The starting design is an antibody Fv modelled against the ligand binding domain-containing protein of a bacterial AsnC/Lrp transcription regulator. Its heavy chain (HC) and light chain (LC) sit together over a lysine-rich helix, with the LC also reaching nearby loops and a second helix.

Target: MAVAAYLLINTANGMEEKVVKSLRKIKGVQHAHVVTGLHDVICFVSGKDLNAVKKIIMNGIRGVKGIQRTVTCFALDVSM

Starting design: VH: QVQLQQWGAGLLKPSETLSLTCAVYGGSIRGYEWSWIRQPPGKGLEWIGEIDARSYELYNPSLKSRVTMSVDTSKNQFSLKVSSVTAADTAVYFCARENRRKGGLDVWGKGTTVTVSS VL: QSVLTQPPSASGTPGQRVSISCSGSSSNSDFNYVWWYQQLPGTAPKLLIFRGNERPSGVPDRFSGSKSGTSASLAISGLRSEDEADYYCAAWEAKEFAEVFGTGTKVTVL

A model of the two together, with the target as the first chain:
Amino acid sequence: MAVAAYLLINTANGMEEKVVKSLRKIKGVQHAHVVTGLHDVICFVSGKDLNAVKKIIMNGIRGVKGIQRTVTCFALDVSM
Amino acid sequence: QVQLQQWGAGLLKPSETLSLTCAVYGGSIRGYEWSWIRQPPGKGLEWIGEIDARSYELYNPSLKSRVTMSVDTSKNQFSLKVSSVTAADTAVYFCARENRRKGGLDVWGKGTTVTVSS
Amino acid sequence: QSVLTQPPSASGTPGQRVSISCSGSSSNSDFNYVWWYQQLPGTAPKLLIFRGNERPSGVPDRFSGSKSGTSASLAISGLRSEDEADYYCAAWEAKEFAEVFGTGTKVTVL
């Protein structure tokens, strides 16, 4: 059984590309993109269970230099 | 199927500018990061930097002041310049492709030996 | 300053298992992937392991990667003479936005 989430991310001014590059190097991050709209970056994360995904977000992703805010949107209809 | 062919001057004097070019065959330059890595004789690998088709650049902080890269999408090529070279810049220089999904350097050029005379 | 430390050498006889460590500084997060490269004598490096433990097509399954905390390991089981090469780990240094290669390990088959 797997858990997945989209993270909607705002970065410090001018940090979008660096943040995306760093996110792609983190365990459990499947893809990341600079996007238009209200957020600067969207990434997709997955793990074996909820605790694994929480650790990726709290300890991995939020540790990336240049991230100012994150909103976590769990994918409720995805079984991985 | 993707292959990288690299060229440039192999012998330089101190204070000259190193200039290398890498051509991409069998694939598009778009959608990847393109890196330069060097290896001094008998020593390990040192990442120099990377560039993508939008000319977004990242550089090794220790070299940043002397390094520039460029990309020419019409020729499917990317290039490296290292200014003010010294004997410490003597190395084999490799170009390589970074696959965004794998996150690693999955295609490498054969290398260009650059010697800076003392 | 980030450093990925590897033993300078490792050796084994044909058929044995050899392990190579790759230890990071505090800036190399235990949530980052590690990559491994094989460099045969006189050639360019080749991607051997990506994303910690995945193999590109054409890399035999006797090569495996693992990671615990800031320490990663490459294992070569069933050692063969063609495995005699230099091996480098690599990781992303997020504070400097830079790729870092390990110090390198020369594997000798006895």

All structures and outcomes here are computed, so each ranking reflects a predicted interface and not an experiment. Numbering is sequential along each chain, without an antibody scheme, and residues not marked HC or LC belong to the target.

HC Glu33, HC Glu50, HC Glu98 and LC Glu99 form salt bridges to the positive patch of Lys21, Arg24 and Lys25, while HC Arg54 pairs with Glu17. LC Trp92 lies across Lys21, Ser22 and Lys25, and LC Phe31 rests against the second helix.

What happens with isoleucine in place of HC Leu58, which lies against Lys18 and Lys21, and serine in place of LC Lys95, which grazes Lys65?

Prediction: The mutant ranks higher, and both mutations are kept. HC Ile58 touches only Lys18, which HC Tyr56 now also meets, and LC Ser95 still grazes Lys65. Removing a positive charge near a lysine may help, but the two effects cannot be separated.

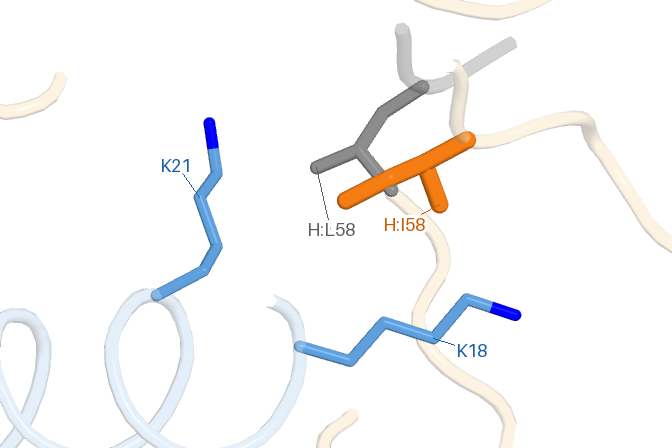
Isoleucine (orange) in place of HC Leu58 (gray), with target Lys18 and Lys21 in blue. Dashes in these pictures mark polar contacts in a single prediction; the discussion ignores those that don't recur across predictions.

In the best design so far, LC Phe31 has no stable contact. How does valine in place of LC Phe31 fare?

Prediction: It ranks higher and is carried forward. LC Val31 nestles against Lys55, Ile56 and Asn59, its backbone hydrogen bonds to that of Lys27, and LC Asp30 gains a salt bridge to Lys55. The compact, branched side chain probably lets the loop settle closer than the ring does.

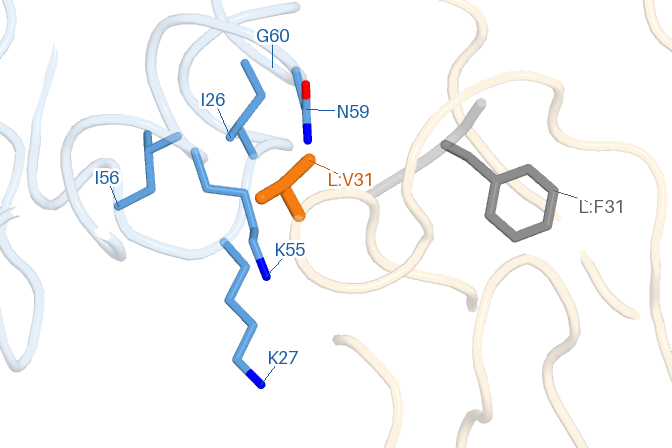
Valine in place of LC Phe31 near Lys27, Lys55, Ile56 and Asn59, with the old binder laid onto the new pose.

HC Glu98 pairs with Lys21 and Lys25, and LC Val31 has the contacts just described. What comes of threonine in place of HC Glu98 with alanine in place of LC Val31?

Prediction: This pair ranks far lower and is dropped. HC Thr98 makes no lasting contact, and HC Gly103 loses its backbone hydrogen bond to Lys25. LC Ala31 retains Lys27 and Asn59 but misses Lys55 and Ile56. The lost salt bridges and thinner packing could both contribute.

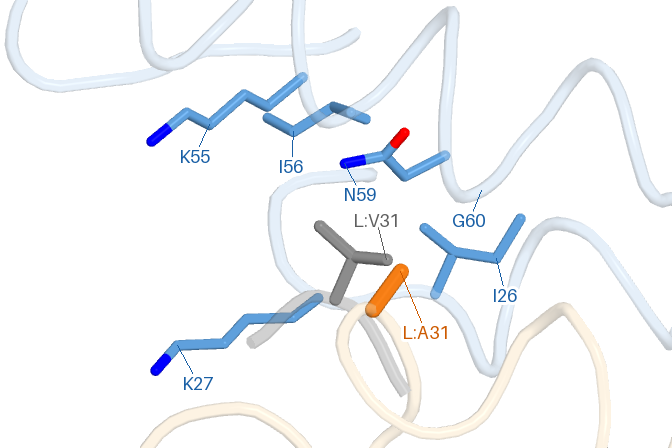
Alanine in place of LC Val31, beside Lys27, Lys55, Ile56 and Asn59.

What about asparagine in place of HC Asp52, which has no consistent partner on the target?

Prediction: The mutant ranks lower and is set aside. HC Asn52 hydrogen bonds to Glu17, but HC Glu33 now lies near that like charge, HC Glu50 loses its packing against Lys21, and HC Gly103 loses its bond to Lys25. These shifts may outweigh the new bond.

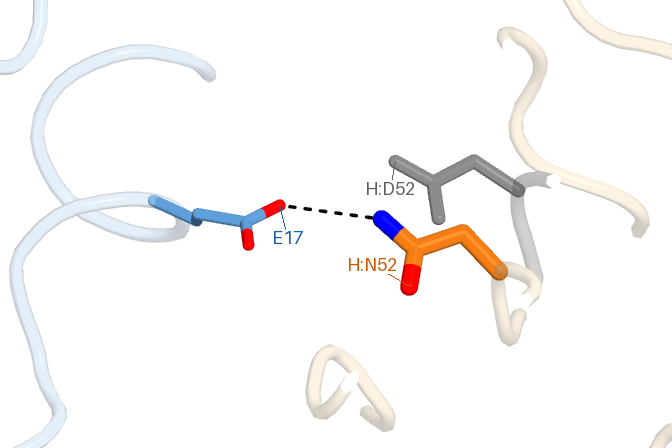
Asparagine in place of HC Asp52, next to Glu17.

LC Asp30 pairs with Lys55, and LC Ser95 brushes Gly63 and Lys65. How do glutamate in place of LC Asp30 and tyrosine in place of LC Ser95 compare?

Prediction: Together they rank lower, so neither stays. The salt bridge survives, LC Tyr95 leans on Lys65, and LC Tyr33 gains a backbone hydrogen bond with Lys25. These contacts do not explain the decline.

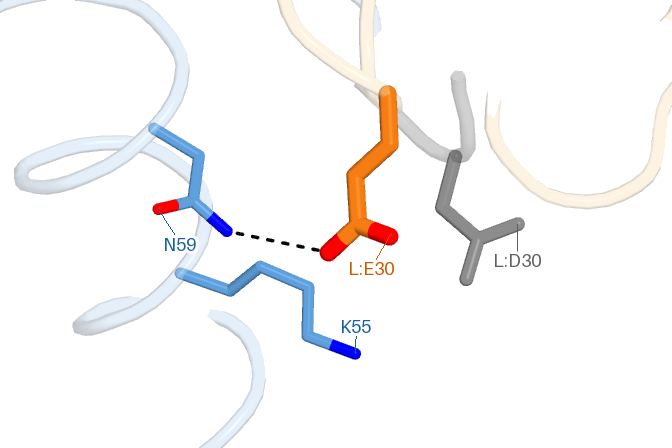
Glutamate in place of LC Asp30, with Lys55 and Asn59.

HC Arg54 pairs with Glu17, LC Val31 meets Lys27 and the second helix, and LC Trp92 covers the lysine-rich helix, hydrogen bonding to Ser22. What follows from threonine in place of HC Arg54, lysine in place of LC Val31 and proline in place of LC Trp92?

Prediction: The mutant ranks far lower and is discarded. It cannot be placed reliably on the target, so its contacts are unknown. Losing a salt bridge, adding positive charge among lysines and removing a broad ring are all plausible costs.

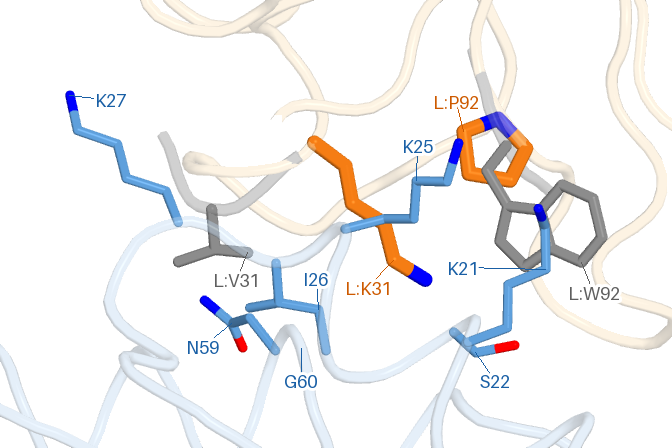
Lysine in place of LC Val31 and proline in place of LC Trp92, laid onto the earlier design's pose near Lys21, Ser22, Lys25 and Lys27.

HC Arg54 pairs with Glu17, LC Ser27 has no regular contact, and LC Phe97 touches Met15, Lys18 and Lys65. What about tyrosine in place of HC Arg54, asparagine in place of LC Ser27 and tyrosine in place of LC Phe97?

Prediction: Ranking far lower, this mutant is left behind. LC Tyr97 keeps the ring's contacts and adds a hydrogen bond to the Lys65 backbone, but neither HC Tyr54 nor LC Asn27 engages the target, and HC Tyr56 leaves Lys18. The missing Glu17 salt bridge is one suspect, though it is not tested alone.

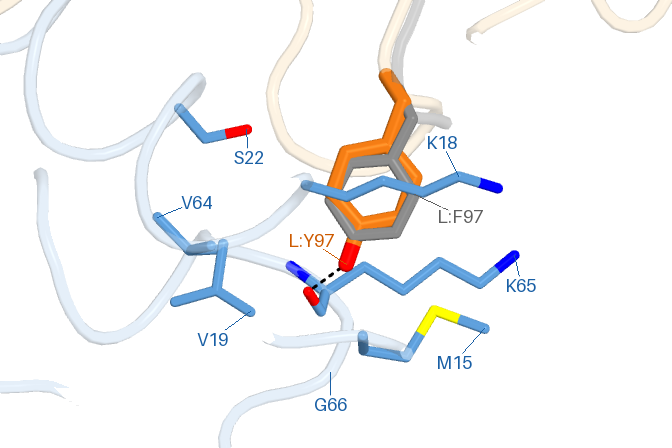
Tyrosine in place of LC Phe97, among Met15, Lys18 and Lys65.

HC Ile58 touches Lys18, and the HC Gly103 backbone bonds to Lys25. What is the effect of tyrosine in place of HC Ile58 with aspartate in place of HC Gly103?

Prediction: The pair ranks lower and is not kept. HC Tyr58 reaches Lys18 and Lys21, and HC Asp103 keeps the bond while lying against Lys25, without forming a salt bridge. Several contacts appear elsewhere, though HC Glu50 loses its packing against Lys21. No clear cause emerges, and added contacts evidently do not guarantee a higher rank.

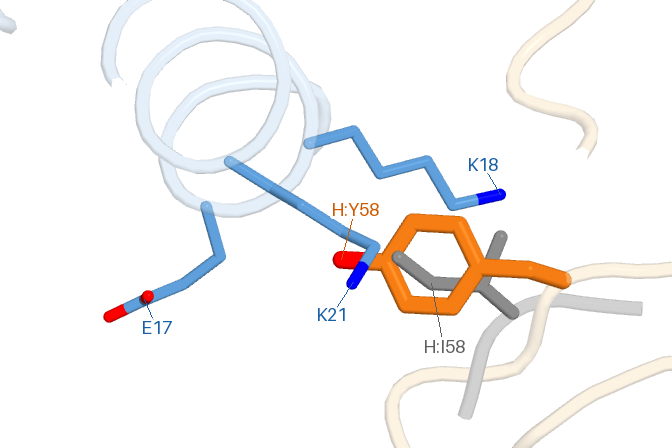
Tyrosine in place of HC Ile58, beside Glu17, Lys18 and Lys21.

How about leucine in place of HC Gly103, whose backbone bonds to Lys25, with leucine in place of LC Phe97, which touches Met15, Lys18 and Lys65?

Prediction: This mutant ranks higher and becomes the best design so far. HC Leu103 keeps the bond and lies along Arg24, LC Leu97 retains Lys18 and Lys65, and LC Glu99 regains a salt bridge to Lys25. Arginine and lysine have hydrocarbon stems beneath their charged tips, which may suit both leucines.

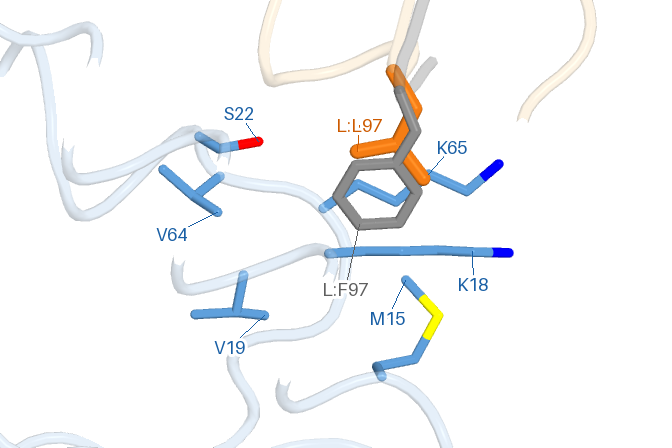
Leucine in place of LC Phe97, with Met15, Lys18 and Lys65.

HC Glu57 bonds to Lys18 through its backbone, while LC Ala94 touches Val64 and shares a backbone hydrogen bond with Lys65. What do threonine in place of HC Glu57 and valine in place of LC Ala94 do?

Prediction: The rank is about the same, and neither is adopted. LC Val94 adds contact with Ser22 and Gly63, while HC Thr57 only skims Lys18. A gain and a loss may cancel, or both may be small.

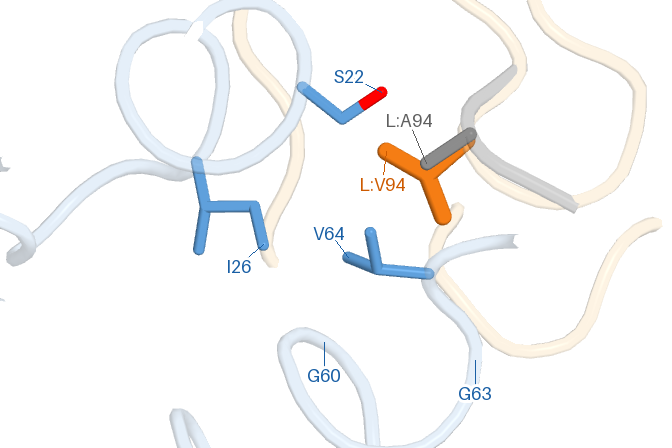
Valine in place of LC Ala94, near Ser22, Gly63 and Val64.

What if threonine in place of HC Glu57, the backbone partner of Lys18, comes with phenylalanine in place of LC Leu97, which touches Lys18 and Lys65?

Prediction: The mutant ranks roughly level, so the best design so far stands. HC Thr57 again skims Lys18, the ring recovers Met15, and LC Trp35 loses contact with Lys25. LC position 97 seems to accept either hydrophobic side chain.

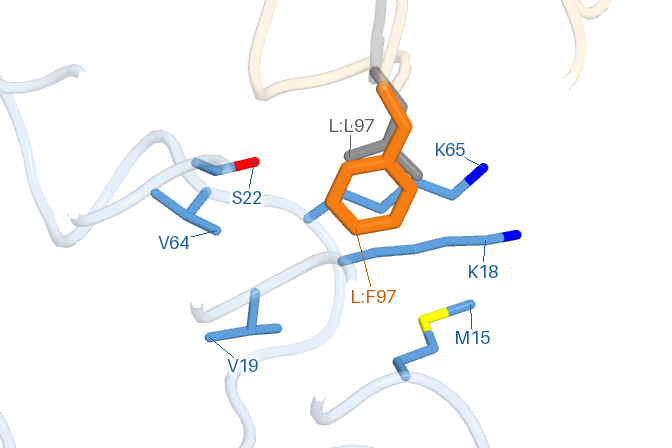
Phenylalanine in place of LC Leu97, among Met15, Lys18 and Lys65.

LC Asp30 now hydrogen bonds to Asn59. How does glutamate in place of LC Asp30 do alone?

Prediction: The ranking hardly moves, and aspartate stays. The longer side chain rests against Lys55 and forms a salt bridge, apparently an even trade. This hints that LC Tyr95 is the burden in the earlier pairing, although the surrounding design differs.

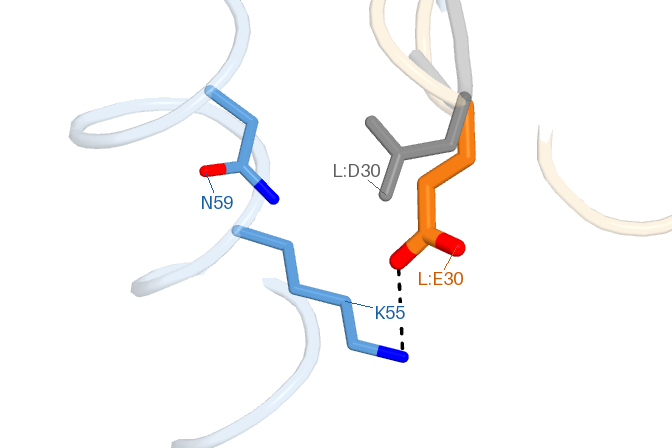
Glutamate in place of LC Asp30, beside Lys55 and Asn59.

HC Asp52 now lies near the like charge of Glu17, HC Tyr56 rests on Glu17, and LC Ala94 meets Val64 and Lys65. What results from asparagine in place of HC Asp52, threonine in place of HC Tyr56 and valine in place of LC Ala94?

Prediction: The trio ranks higher and is carried forward. HC Asn52 and HC Thr56 both hydrogen bond to Glu17, the threonine also touches Lys18, and LC Val94 adds Ser22. Exchanging repulsion for hydrogen bonds plausibly helps. Yet HC Asn52 alone ranks lower in an earlier design, so any benefit from it seems to depend on its surroundings.

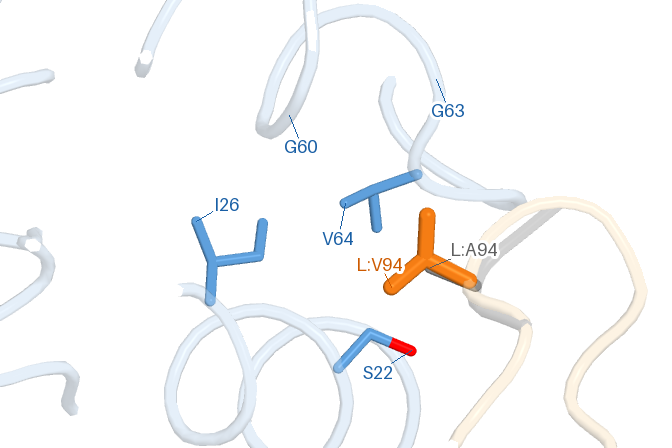
Valine in place of LC Ala94, with Ser22 and Val64.

HC Glu33 grazes Lys21, HC Thr56 meets Glu17 and Lys18, and HC Ile58 touches Lys18 and Lys21. What about aspartate in place of HC Glu33, valine in place of HC Thr56 and tyrosine in place of HC Ile58?

Prediction: With the rank essentially unchanged, none is kept. HC Asp33 forms a salt bridge to Lys21, HC Val56 gives up the Glu17 bond, and HC Tyr58 covers the same lysines. HC Arg100 also comes near the like charge of Arg24, so gains and losses may balance.

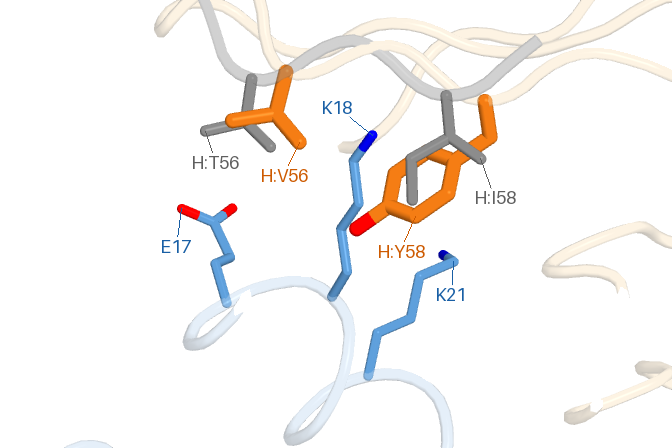
Tyrosine in place of HC Ile58 and valine in place of HC Thr56, near Glu17, Lys18 and Lys21.

HC Asn52 and HC Thr56 bond to Glu17, and LC Val94 sits against Ser22 and Val64. How do serine in place of HC Asn52, valine in place of HC Thr56 and aspartate in place of LC Val94 fare?

Prediction: They rank far lower and are dropped. Both hydrogen bonds to Glu17 vanish, though HC Val56 touches Glu17 and Lys18. LC Asp94 keeps Val64 and the Lys65 backbone bond but loses Ser22. The lost bonds and a charge against nonpolar Val64 may each be costly.

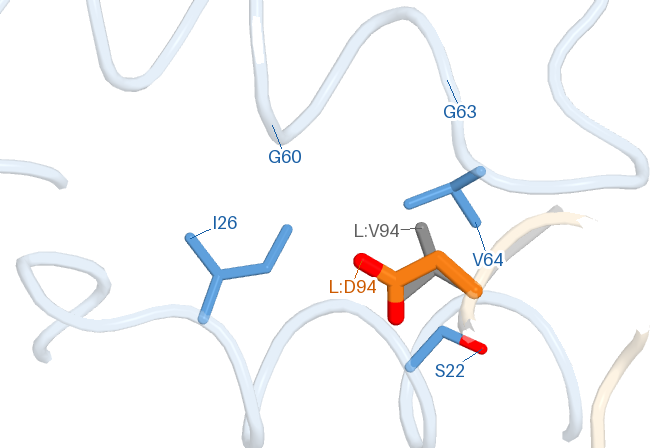
Aspartate in place of LC Val94, beside Ser22, Ile26 and Val64.

What happens with glutamine in place of HC Glu57, whose backbone bonds to Lys18, and tryptophan in place of HC Ile58, which touches Lys18 and Lys21?

Prediction: The mutant ranks alongside the best design so far and does not replace it. Both positions keep their contacts, and HC Glu33 gains a salt bridge to Lys21 as HC Glu50 loses packing there. A backbone bond needs no side-chain charge, which may explain why glutamine is tolerated.

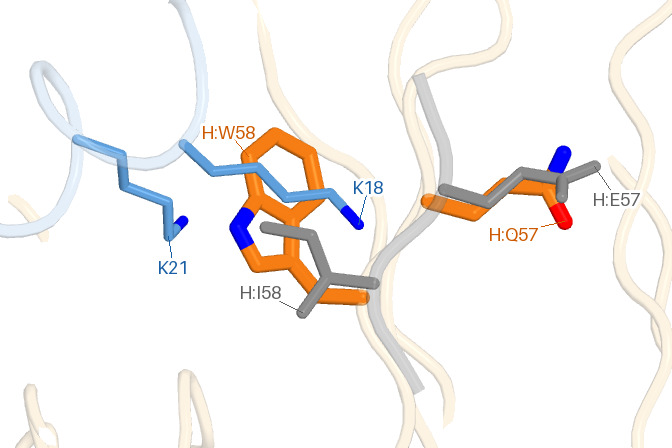
Tryptophan in place of HC Ile58 and glutamine in place of HC Glu57, with Lys18 and Lys21.

HC Leu103 lies along Arg24 and bonds to Lys25, while LC Tyr33 covers Lys25, Ile26 and Lys27. What comes of glycine in place of HC Leu103 with arginine in place of LC Tyr33?

Prediction: The pair ranks lower and is not adopted. HC Gly103 only brushes Lys25, LC Arg33 touches just Lys27, and the LC Glu99 salt bridge disappears. Reduced packing and a positive charge among lysines are both likely contributors.

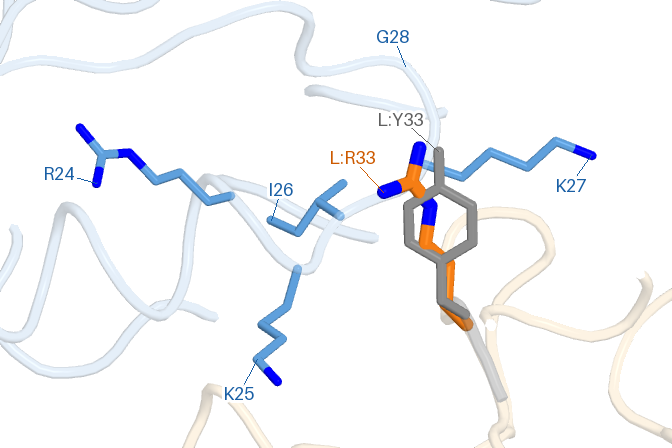
Arginine in place of LC Tyr33, near Lys25, Ile26 and Lys27.

The best design overall carries HC Asn52, HC Thr56, HC Ile58 and HC Leu103, together with LC Val31, LC Val94, LC Ser95 and LC Leu97. It ranks far higher than the start, and its interface is predicted with confidence.

Final design: VH: QVQLQQWGAGLLKPSETLSLTCAVYGGSIRGYEWSWIRQPPGKGLEWIGEINARSTEIYNPSLKSRVTMSVDTSKNQFSLKVSSVTAADTAVYFCARENRRKLGLDVWGKGTTVTVSS VL: QSVLTQPPSASGTPGQRVSISCSGSSSNSDVNYVWWYQQLPGTAPKLLIFRGNERPSGVPDRFSGSKSGTSASLAISGLRSEDEADYYCAAWEVSELAEVFGTGTKVTVL

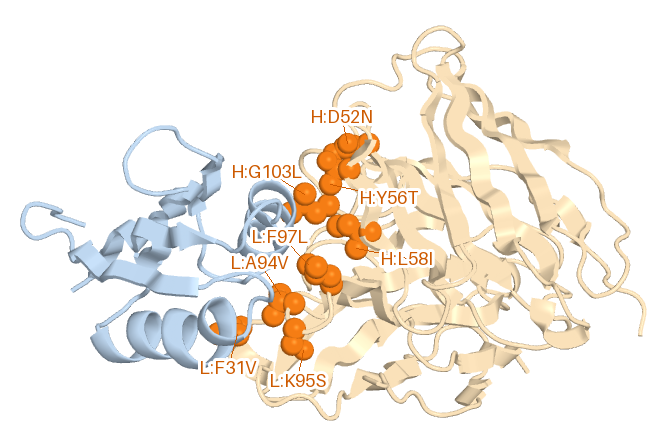
The whole final complex, with the target pale blue, the binder pale orange and side chains that differ from the start as orange spheres.

Against this target, the predictions favor meeting both the charged tips and the nonpolar stems of its basic residues. Acidic side chains at HC 50, HC 98, LC 30 and LC 99 pair with Lys21, Lys25 and Lys55. Aromatic rings at LC 33, LC 35 and LC 92 surround Lys25, while hydrophobic side chains at HC 58, HC 103 and LC 97 lie along lysine and arginine stems. Valine suits LC 31 better than phenylalanine and also fits at LC 94. Glu17 is best served by arginine at HC 54 with neutral hydrogen bond donors at HC 52 and HC 56 together.

There appears to be some latitude at HC 57, HC 58, LC 30 and LC 97. The cautions come from combined mutations and are less certain position by position: the predictions favor keeping the HC Glu98 and HC Arg54 salt bridges and the LC Trp92 ring, and avoiding positive charge at LC 31 or LC 33, aspartate at LC 94 or HC 103, and a bulky ring at LC 95.